Client: The target is the PRC barrel domain of ribosome maturation factor RimM from Nitrosomonas europaea: EDGYYWTDLIGISVVNMQGEPLGTVAGLFETGANDVLRVRLSGSSKDELIPFVDQVIRQVDLESRQITVDWELGY

The starting antibody Fv, numbered sequentially along each chain, is: VH: EVQLVQSGAEVKKPGESLKISCKGSGYTPPLQEDGWVRQMPGKGLEWMGIINYYFGTTRYSPSFQGQVTISADKSITTAYLQWSSLKASDTAMYYCARLDEGNNLAYWGQGTLVTVSS VL: DIVMTQTPLSSPVTLGQPASISCRSSQSLLDFRGRTRLSWLQQRPGQPPRLLIYDASNRASGVPDRFSGSGAGTDFTLKISRVEAEDVGVYYCMQGRQKSRTFGGGTKVEIK

Backbone model:
Amino acid sequence: EDGYYWTDLIGISVVNMQGEPLGTVAGLFETGANDVLRVRLSGSSKDELIPFVDQVIRQVDLESRQITVDWELGY
Amino acid sequence: EVQLVQSGAEVKKPGESLKISCKGSGYTPPLQEDGWVRQMPGKGLEWMGIINYYFGTTRYSPSFQGQVTISADKSITTAYLQWSSLKASDTAMYYCARLDEGNNLAYWGQGTLVTVSS
Amino acid sequence: DIVMTQTPLSSPVTLGQPASISCRSSQSLLDFRGRTRLSWLQQRPGQPPRLLIYDASNRASGVPDRFSGSGAGTDFTLKISRVEAEDVGVYYCMQGRQKSRTFGGGTKVEIK
């Protein structure tokens, strides 16, 4: 399940569906319903919490070290 | 102190709808989650599913996927368990429970007895 | 789903004597962080369940030290060192290793 991606995901680039960079993975933690991707936003000290679910996480590419998310900031 | 207070007992007929509630009070972590557990008369505990209030995401046990709806209203810190068409086999005690930050079921409601009979 | 198997089904105990309850999981409950995702719950007659033990061996807040949990991997034990009248009830193990949690079938502790 999703817990096995933790160490592989830290530091990976996060982009939206338009290819725009959002930030980098700062952490991943579990909750009862879904895992959560913590993303350090580019140029910011703030983190965005993105649910690690199929409808949001559209691609995880460990070779290119990039995650594509269907996510708008401020959700 | 975290407290979970559930709605009162229900007596229903097969085919009727029902929505029961679980209202929380006390400390609320940012990623609050409440789950539901069924206990049929004289039987053990069964995990039904859970909702994350922050994301609105749910996760159902496979046995309950499509059988019930779990929802929440964050503004009143209340979770719901809902049936569109009750069956006699839905007769049971239903508990809500809240995960603590370690993902342990640390807080429990008092239970809601649902009786479904013709 | 991970299957949780409890024994015995019933444990009649003389007051002041120890009780021991076994739980076996069909898969390891060790997660990637090194936590063992096994909990024990107590359900007294007519009451909701109560968390006793989390992560196999840690007592939850307010739980007397006569309750202890042990085990790793797939084999777990709950012990009550000296059973008191208030310990009557049904005890469940539960795995939290998967998001779809599962419970053991329960062990009834009663005074003989």

Consultant: The structures are computed, so read every effect on binding as a prediction rather than a measurement.

Client: The first variant combines heavy-chain N52L with light-chain F32G. Asn52 grazes target Thr31, Ala33 and Asn34, while Phe32 rests against target Trp6. Does the pair leave binding intact?

Consultant: Yes, and it improves predicted binding, so this becomes the current lead. Leu52 also brushes target Val36, and Gly32 loses Trp6, only skimming target Tyr5. Heavy-chain Tyr54 replaces heavy-chain Leu31 against target Leu49. Leucine may suit this nonpolar patch, but either mutation could be responsible.

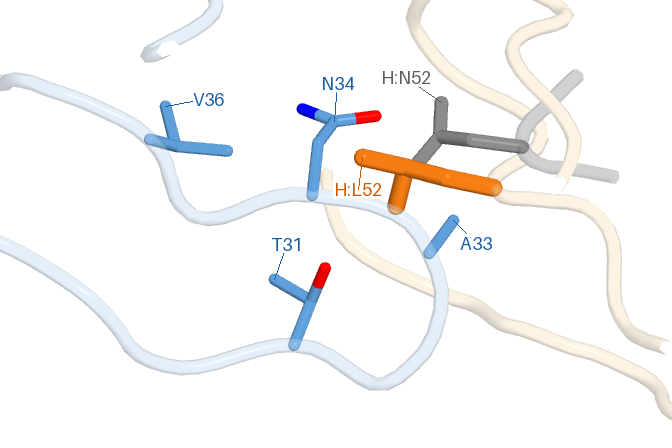
Heavy-chain N52L beside target Thr31, Ala33, Asn34 and Val36, with the old side chain gray, the new one orange and the target blue. Dashes in these pictures mark polar contacts in a single prediction; the text counts only contacts that most of the models share.

Client: Heavy-chain Ile50 sits against target Gly32 and Ala33. Suppose I say I50L would impair recognition. True?

Consultant: True, predicted recognition suffers badly. Leu50 touches the same residues, so the contacts don't explain the loss.

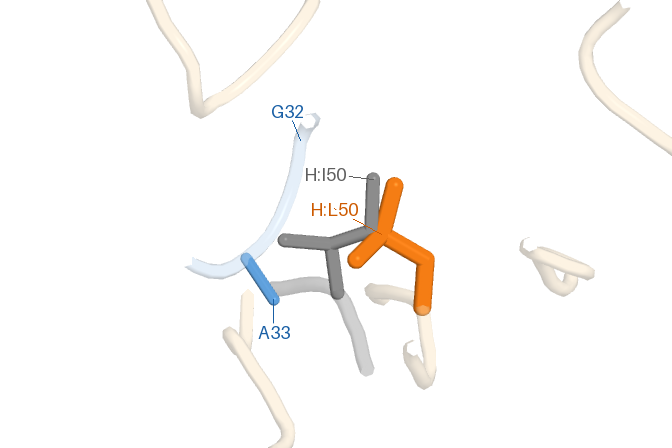
Heavy-chain I50L with target Gly32 and Ala33.

Client: Heavy-chain Glu33 hydrogen-bonds to target Thr31 and the backbone of Gly32 and Ala33. Heavy-chain Phe55 nestles among target Val36, Leu49, Ile50, Pro51 and Trp71. Does E33I/F55S make the antibody less effective?

Consultant: Yes, far less effective in the model, with no reliable binding pose. Isoleucine cannot make those hydrogen bonds and serine offers little hydrophobic surface, so both may contribute.

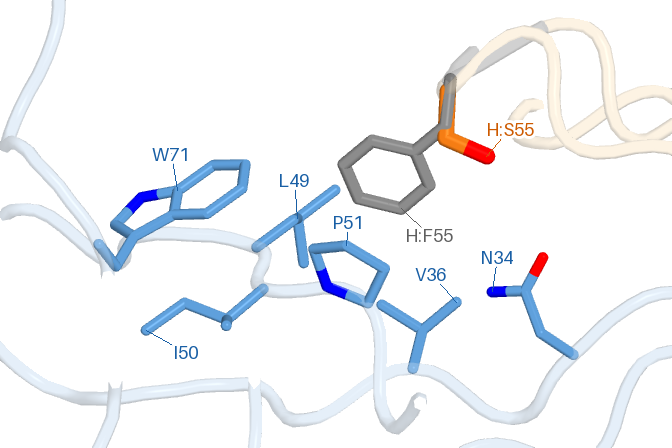
Heavy-chain F55S, laid onto the lead's pose, near target Val36, Leu49, Pro51 and Trp71.

Client: Does light-chain Q98N/K99Y leave binding intact? Gln98 has no lasting target contact, while Lys99 forms a salt bridge with target Asp35 and a hydrogen bond to the Thr31 backbone.

Consultant: No, it is predicted to impair binding severely. Tyr99 lies along target Gly32, Ala33 and Asn34 and hydrogen-bonds to Asp35. Those contacts may not repay the lost charge pairing, though Q98N could also matter.

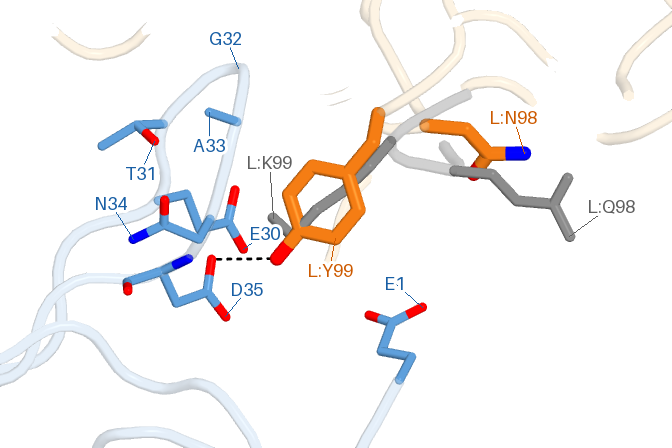
Light-chain Q98N/K99Y beside the target loop from Glu30 to Asp35.

Client: Heavy-chain E33V/N103H replaces the loop-binding glutamate and an asparagine that hydrogen-bonds to the backbone of target Glu30. It would impair recognition: true?

Consultant: True, modelled recognition falls sharply, and no dependable pose emerges. Valine cannot accept hydrogen bonds as glutamate does, a plausible cause, but histidine's share is unknown.

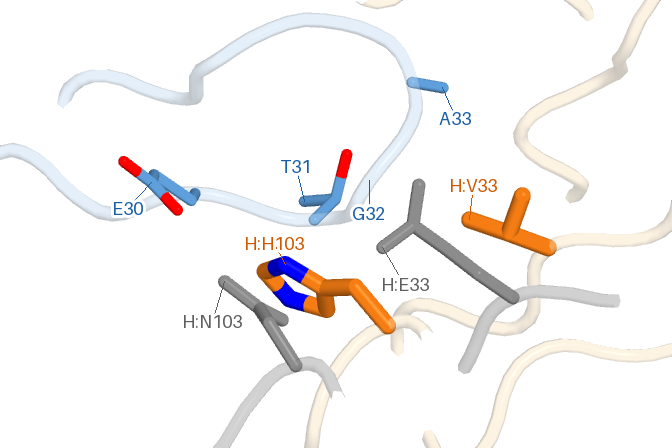
Heavy-chain E33V/N103H with target Glu30, Thr31, Gly32 and Ala33.

Client: Does heavy-chain F55L/N103H render the binder less effective? It changes the ring on the target's hydrophobic patch and the asparagine bonded to target Glu30.

Consultant: Yes, it is expected to be much less effective, and its placement is uncertain. Leucine may cover the patch less well than a flat ring, or histidine may fit poorly.

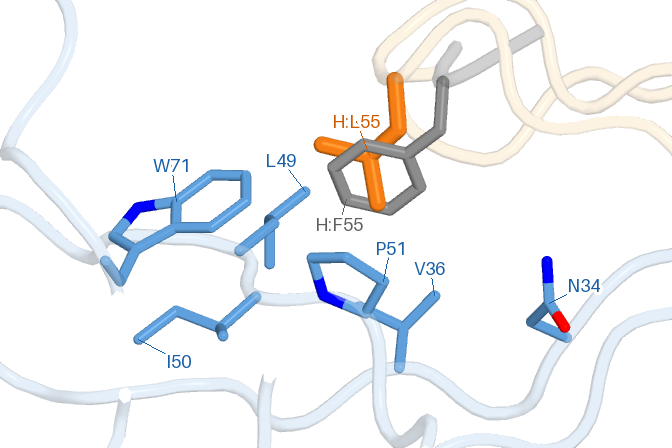
Heavy-chain F55L among target Val36, Leu49, Ile50, Pro51 and Trp71.

Client: Heavy-chain Leu52 lightly touches target Thr31, Ala33, Asn34 and Val36, and light-chain Lys99 pairs with target Asp35. Does binding survive L52F together with K99L?

Consultant: No, computed binding is far weaker, with no trustworthy pose to inspect. Leucine cannot form the salt bridge, and phenylalanine might crowd the target loop.

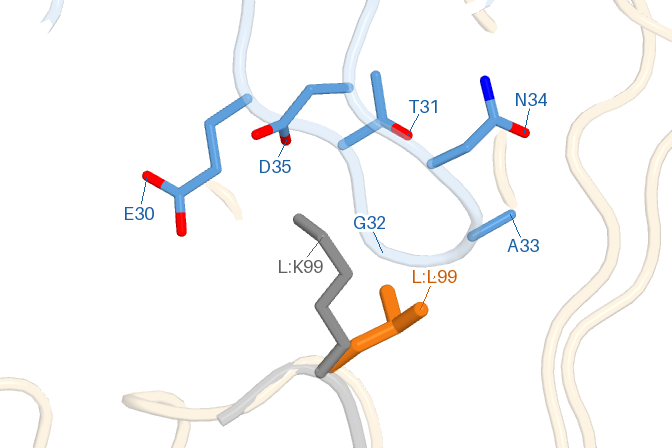
Light-chain K99L, laid onto the lead's pose, beside target Glu30 to Asp35.

Client: Heavy-chain Arg59 touches target Ala33 and hydrogen-bonds to its backbone. My claim is that R59L, with light-chain K99E at the salt bridge, would impair recognition. True?

Consultant: True, and the predicted loss is large. The pose is unresolved, but glutamate would probably repel target Asp35, and leucine gives up arginine's hydrogen bond.

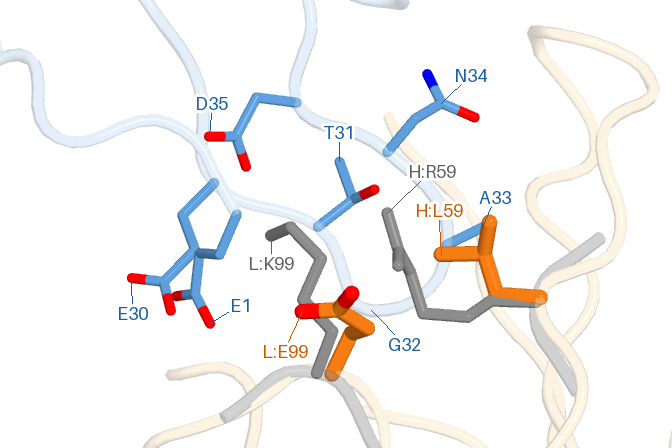
Light-chain K99E and heavy-chain R59L, laid onto the lead's pose, near target Thr31, Ala33 and Asp35.

Client: Heavy-chain F55M/N103V alters the contacts with the target's hydrophobic patch and Glu30 backbone. Is the binder less effective?

Consultant: Yes, far less by prediction, and the model cannot place it with confidence. Flexible methionine may be a poor substitute for a rigid ring, although valine's effect cannot be separated.

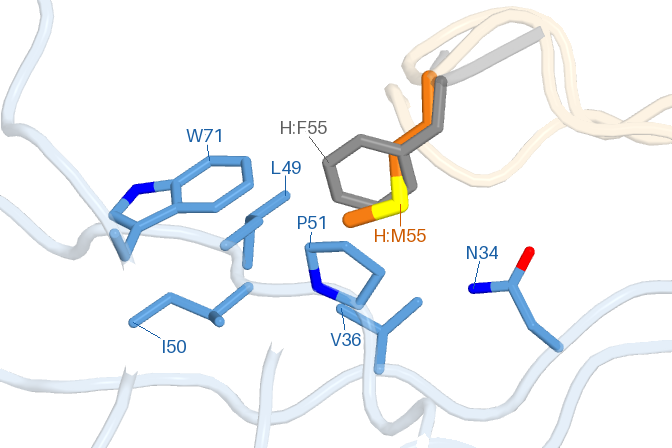
Heavy-chain F55M with target Val36, Leu49, Ile50, Pro51 and Trp71.

Client: Heavy-chain Thr57 hydrogen-bonds to target Asn34, and light-chain Lys99 holds target Thr31 and Asp35. Do T57Y and K99T together leave binding intact?

Consultant: No, they greatly impair modelled binding and leave the pose in doubt. Threonine lacks lysine's reach and charge, while tyrosine may be too large beside target Asn34.

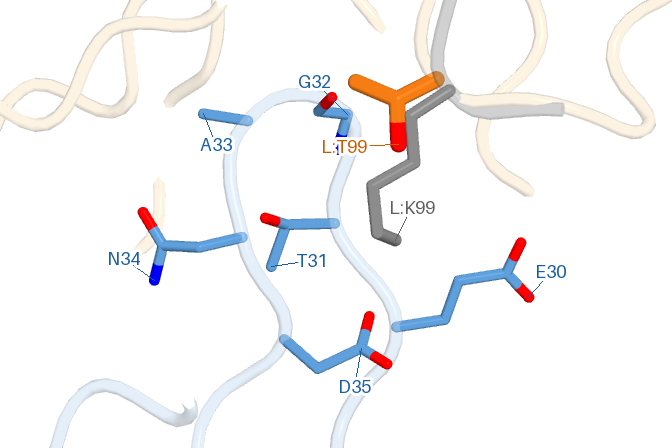
Light-chain K99T, laid onto the lead's pose, beside target Glu30 to Asp35.

Client: Neither heavy-chain Pro30 nor Leu105 touches the target consistently. Is it true that P30L/L105F would impair recognition?

Consultant: Not true; predicted recognition improves, and both mutations join the current lead. Leu30 reaches target Leu49, while Phe105 makes no stable target contact. Light-chain Arg33 leaves target Trp6 and Leu28 for a salt bridge with Glu30. Extra hydrophobic contact may explain the gain, though Phe105 could help indirectly.

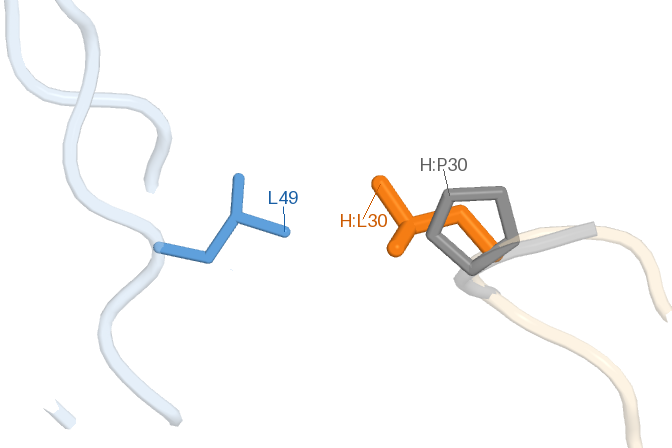
Heavy-chain P30L with target Leu49.

Client: Does heavy-chain N103L alone make the binder less effective? It replaces the asparagine bonded to the backbone of target Glu30.

Consultant: No, the prediction is more effective binding, making this the current lead. Leu103 trades the hydrogen bond for packing against target Glu30 and Thr31. Heavy-chain Phe55 gains a backbone hydrogen bond to target Tyr75, and light-chain Lys99 now touches target Gly32. A close fit here seems worth more than asparagine's bond, so losing that bond is unlikely by itself to explain the histidine and valine variants.

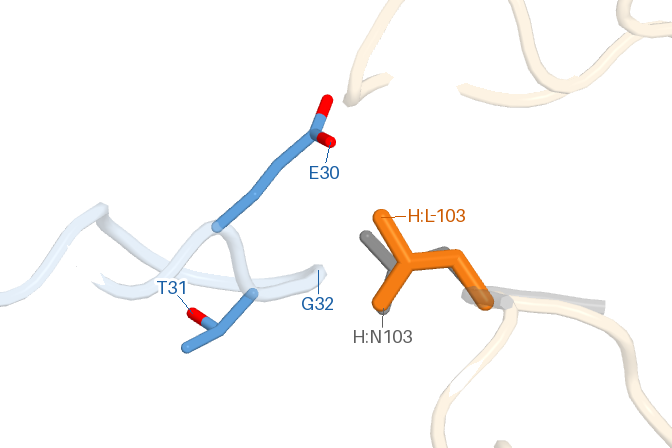
Heavy-chain N103L beside target Glu30, Thr31 and Gly32.

Client: Heavy-chain Phe55 now contacts target Val36, Leu49, Ile50, Pro51, Trp71 and Tyr75. Does F55I leave binding intact?

Consultant: No, computed binding drops steeply. Ile55 still touches target Pro51, Trp71 and Tyr75, but loses the strand residues Val36, Leu49 and Ile50, plus the bond to Tyr75. This lone mutation suggests that being hydrophobic is not enough: the patch appears to need the ring's reach.

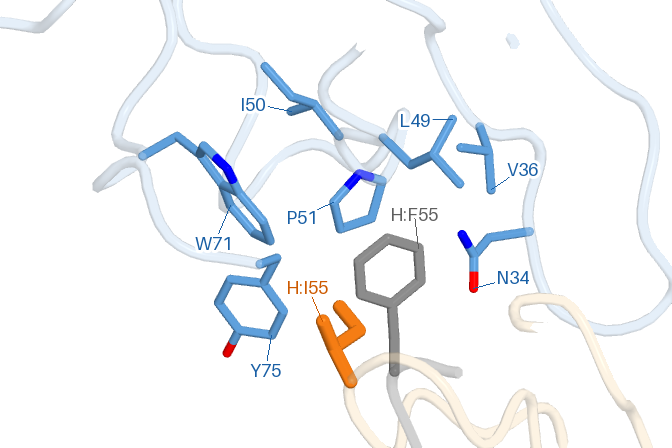
Heavy-chain F55I among target Val36, Leu49, Ile50, Pro51, Trp71 and Tyr75.

Client: Heavy-chain Leu103 lies against target Glu30 and Thr31, and light-chain Arg33 pairs with that glutamate. L103Y with R33S would impair recognition: true?

Consultant: True, expected recognition is far poorer. Tyr103 keeps the packing and hydrogen-bonds to the backbone of target Glu30, but Ser33 loses contact, and light-chain Arg35 also loses its salt bridge to Glu30. Lost charge pairing is a likely cause, though tyrosine's bulk may contribute.

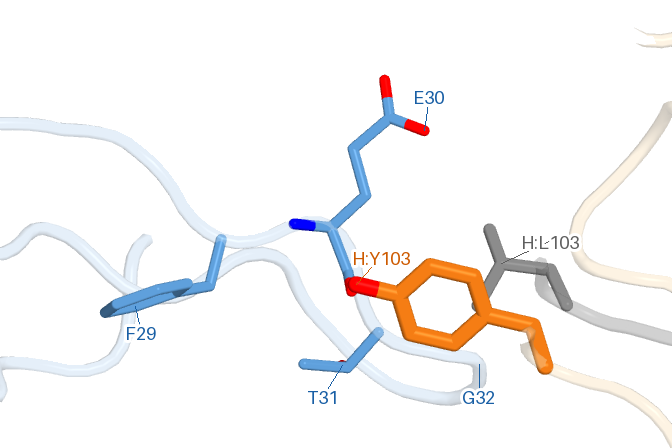
Heavy-chain L103Y with target Phe29, Glu30, Thr31 and Gly32.

Client: Heavy-chain Glu33 holds the backbone of target Gly32 and Ala33, while light-chain Lys99 engages target Thr31, Gly32 and Asp35. Do E33R and K99R together render the binder less effective?

Consultant: Yes, much less effective in the prediction, which settles on no convincing pose. K99R keeps its charge, so I suspect E33R, which swaps a hydrogen-bond acceptor for a long, positive donor. The pair cannot prove that.

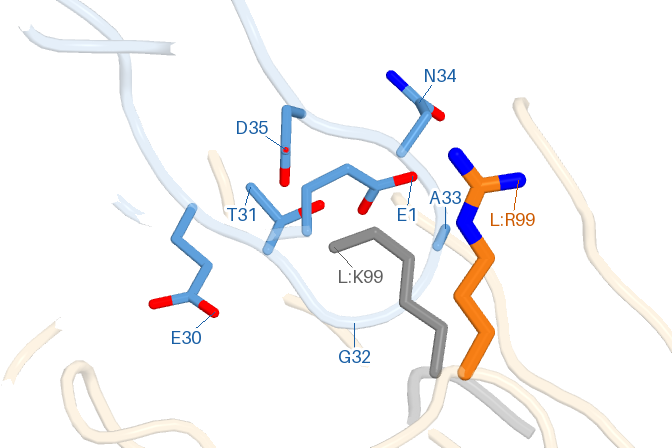
Light-chain K99R, laid onto the lead's pose, near target Thr31, Gly32 and Asp35.

Client: Heavy-chain Leu31 rests on target Phe29 and Val36, and light-chain Arg33 pairs with target Glu30. Is binding intact after L31P with R33K?

Consultant: No, predicted binding is weaker. Lys33 keeps the salt bridge, but Pro31 retains only target Phe29, and heavy-chain Leu30 loses target Leu49. Despite new contacts with target Thr31 and Asn34, reduced hydrophobic coverage seems the likelier cause.

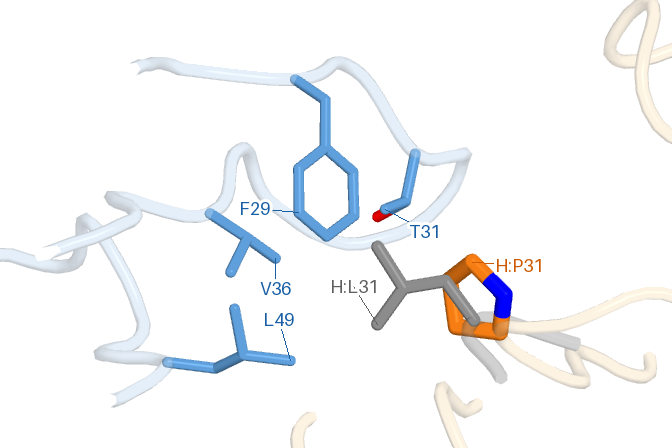
Heavy-chain L31P with target Phe29, Thr31, Val36 and Leu49.

Client: Heavy-chain F55Y with light-chain R33A changes the ring on the hydrophobic patch and the arginine paired with target Glu30. Is it true that recognition would suffer?

Consultant: True, modelled recognition is impaired. Tyr55 hydrogen-bonds to the backbone of target Leu49 but no longer packs against Leu49 or Ile50, and heavy-chain Leu30 and Tyr54 lose Leu49 too. Light-chain Ala33 and Arg35 make no salt bridge to target Glu30, though light-chain Arg37 gains one. The hydroxyl may disturb the patch, or the missing charge may matter.

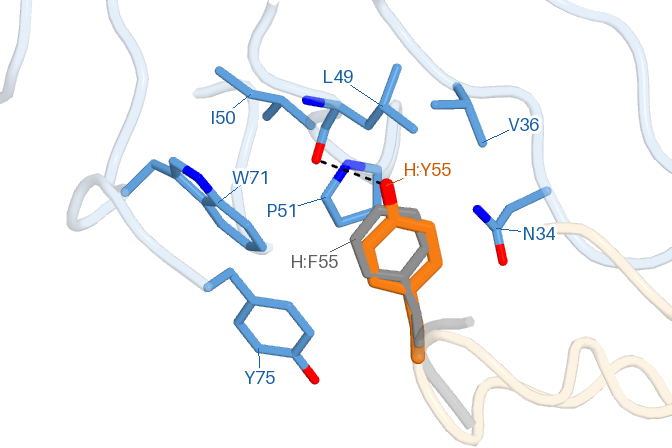
Heavy-chain F55Y among target Val36, Leu49, Ile50, Pro51, Trp71 and Tyr75.

Client: Which design comes out best overall?

Consultant: The one carrying heavy-chain P30L/N52L/N103L/L105F and light-chain F32G. It is predicted to bind far better than the start, with a confidently modelled interface: VH: EVQLVQSGAEVKKPGESLKISCKGSGYTPLLQEDGWVRQMPGKGLEWMGIILYYFGTTRYSPSFQGQVTISADKSITTAYLQWSSLKASDTAMYYCARLDEGLNFAYWGQGTLVTVSS VL: DIVMTQTPLSSPVTLGQPASISCRSSQSLLDGRGRTRLSWLQQRPGQPPRLLIYDASNRASGVPDRFSGSGAGTDFTLKISRVEAEDVGVYYCMQGRQKSRTFGGGTKVEIK

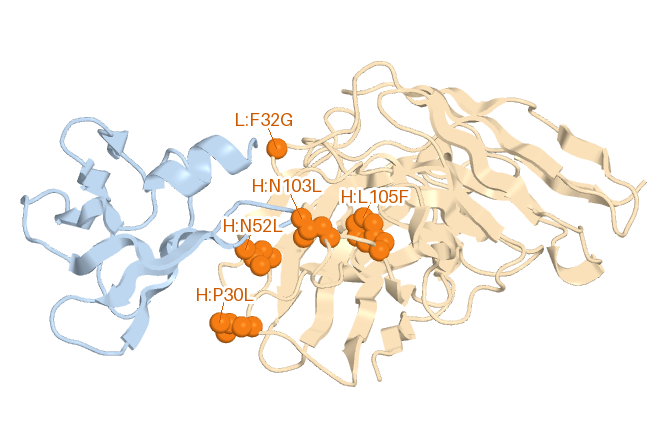
The final complex, with the target pale blue, the binder pale orange and side chains that differ from the start as orange spheres.

Client: What does this target want from a binder?

Consultant: The predictions favor a polar grip on the target loop from Glu30 to Asp35. Heavy-chain Glu33 and Arg59 hydrogen-bond to its backbone and heavy-chain Thr57 to its Asn34, while heavy-chain Ile50 and Leu103 pack alongside. Positive light-chain residues meet its acids: Lys99 for target Asp35, and Arg33 and Arg35 for target Glu30.

They also favor covering the target's hydrophobic strands, with phenylalanine at heavy-chain 55 supported by heavy-chain Leu30, Leu31 and Tyr54.

The clearest things to avoid are heavy-chain I50L and F55I, each very costly to predicted binding on its own. Replacing heavy-chain Glu33 or light-chain Lys99, removing the charge at light-chain 33 and putting proline at heavy-chain 31 also look unfavorable, though that evidence comes only from paired mutations.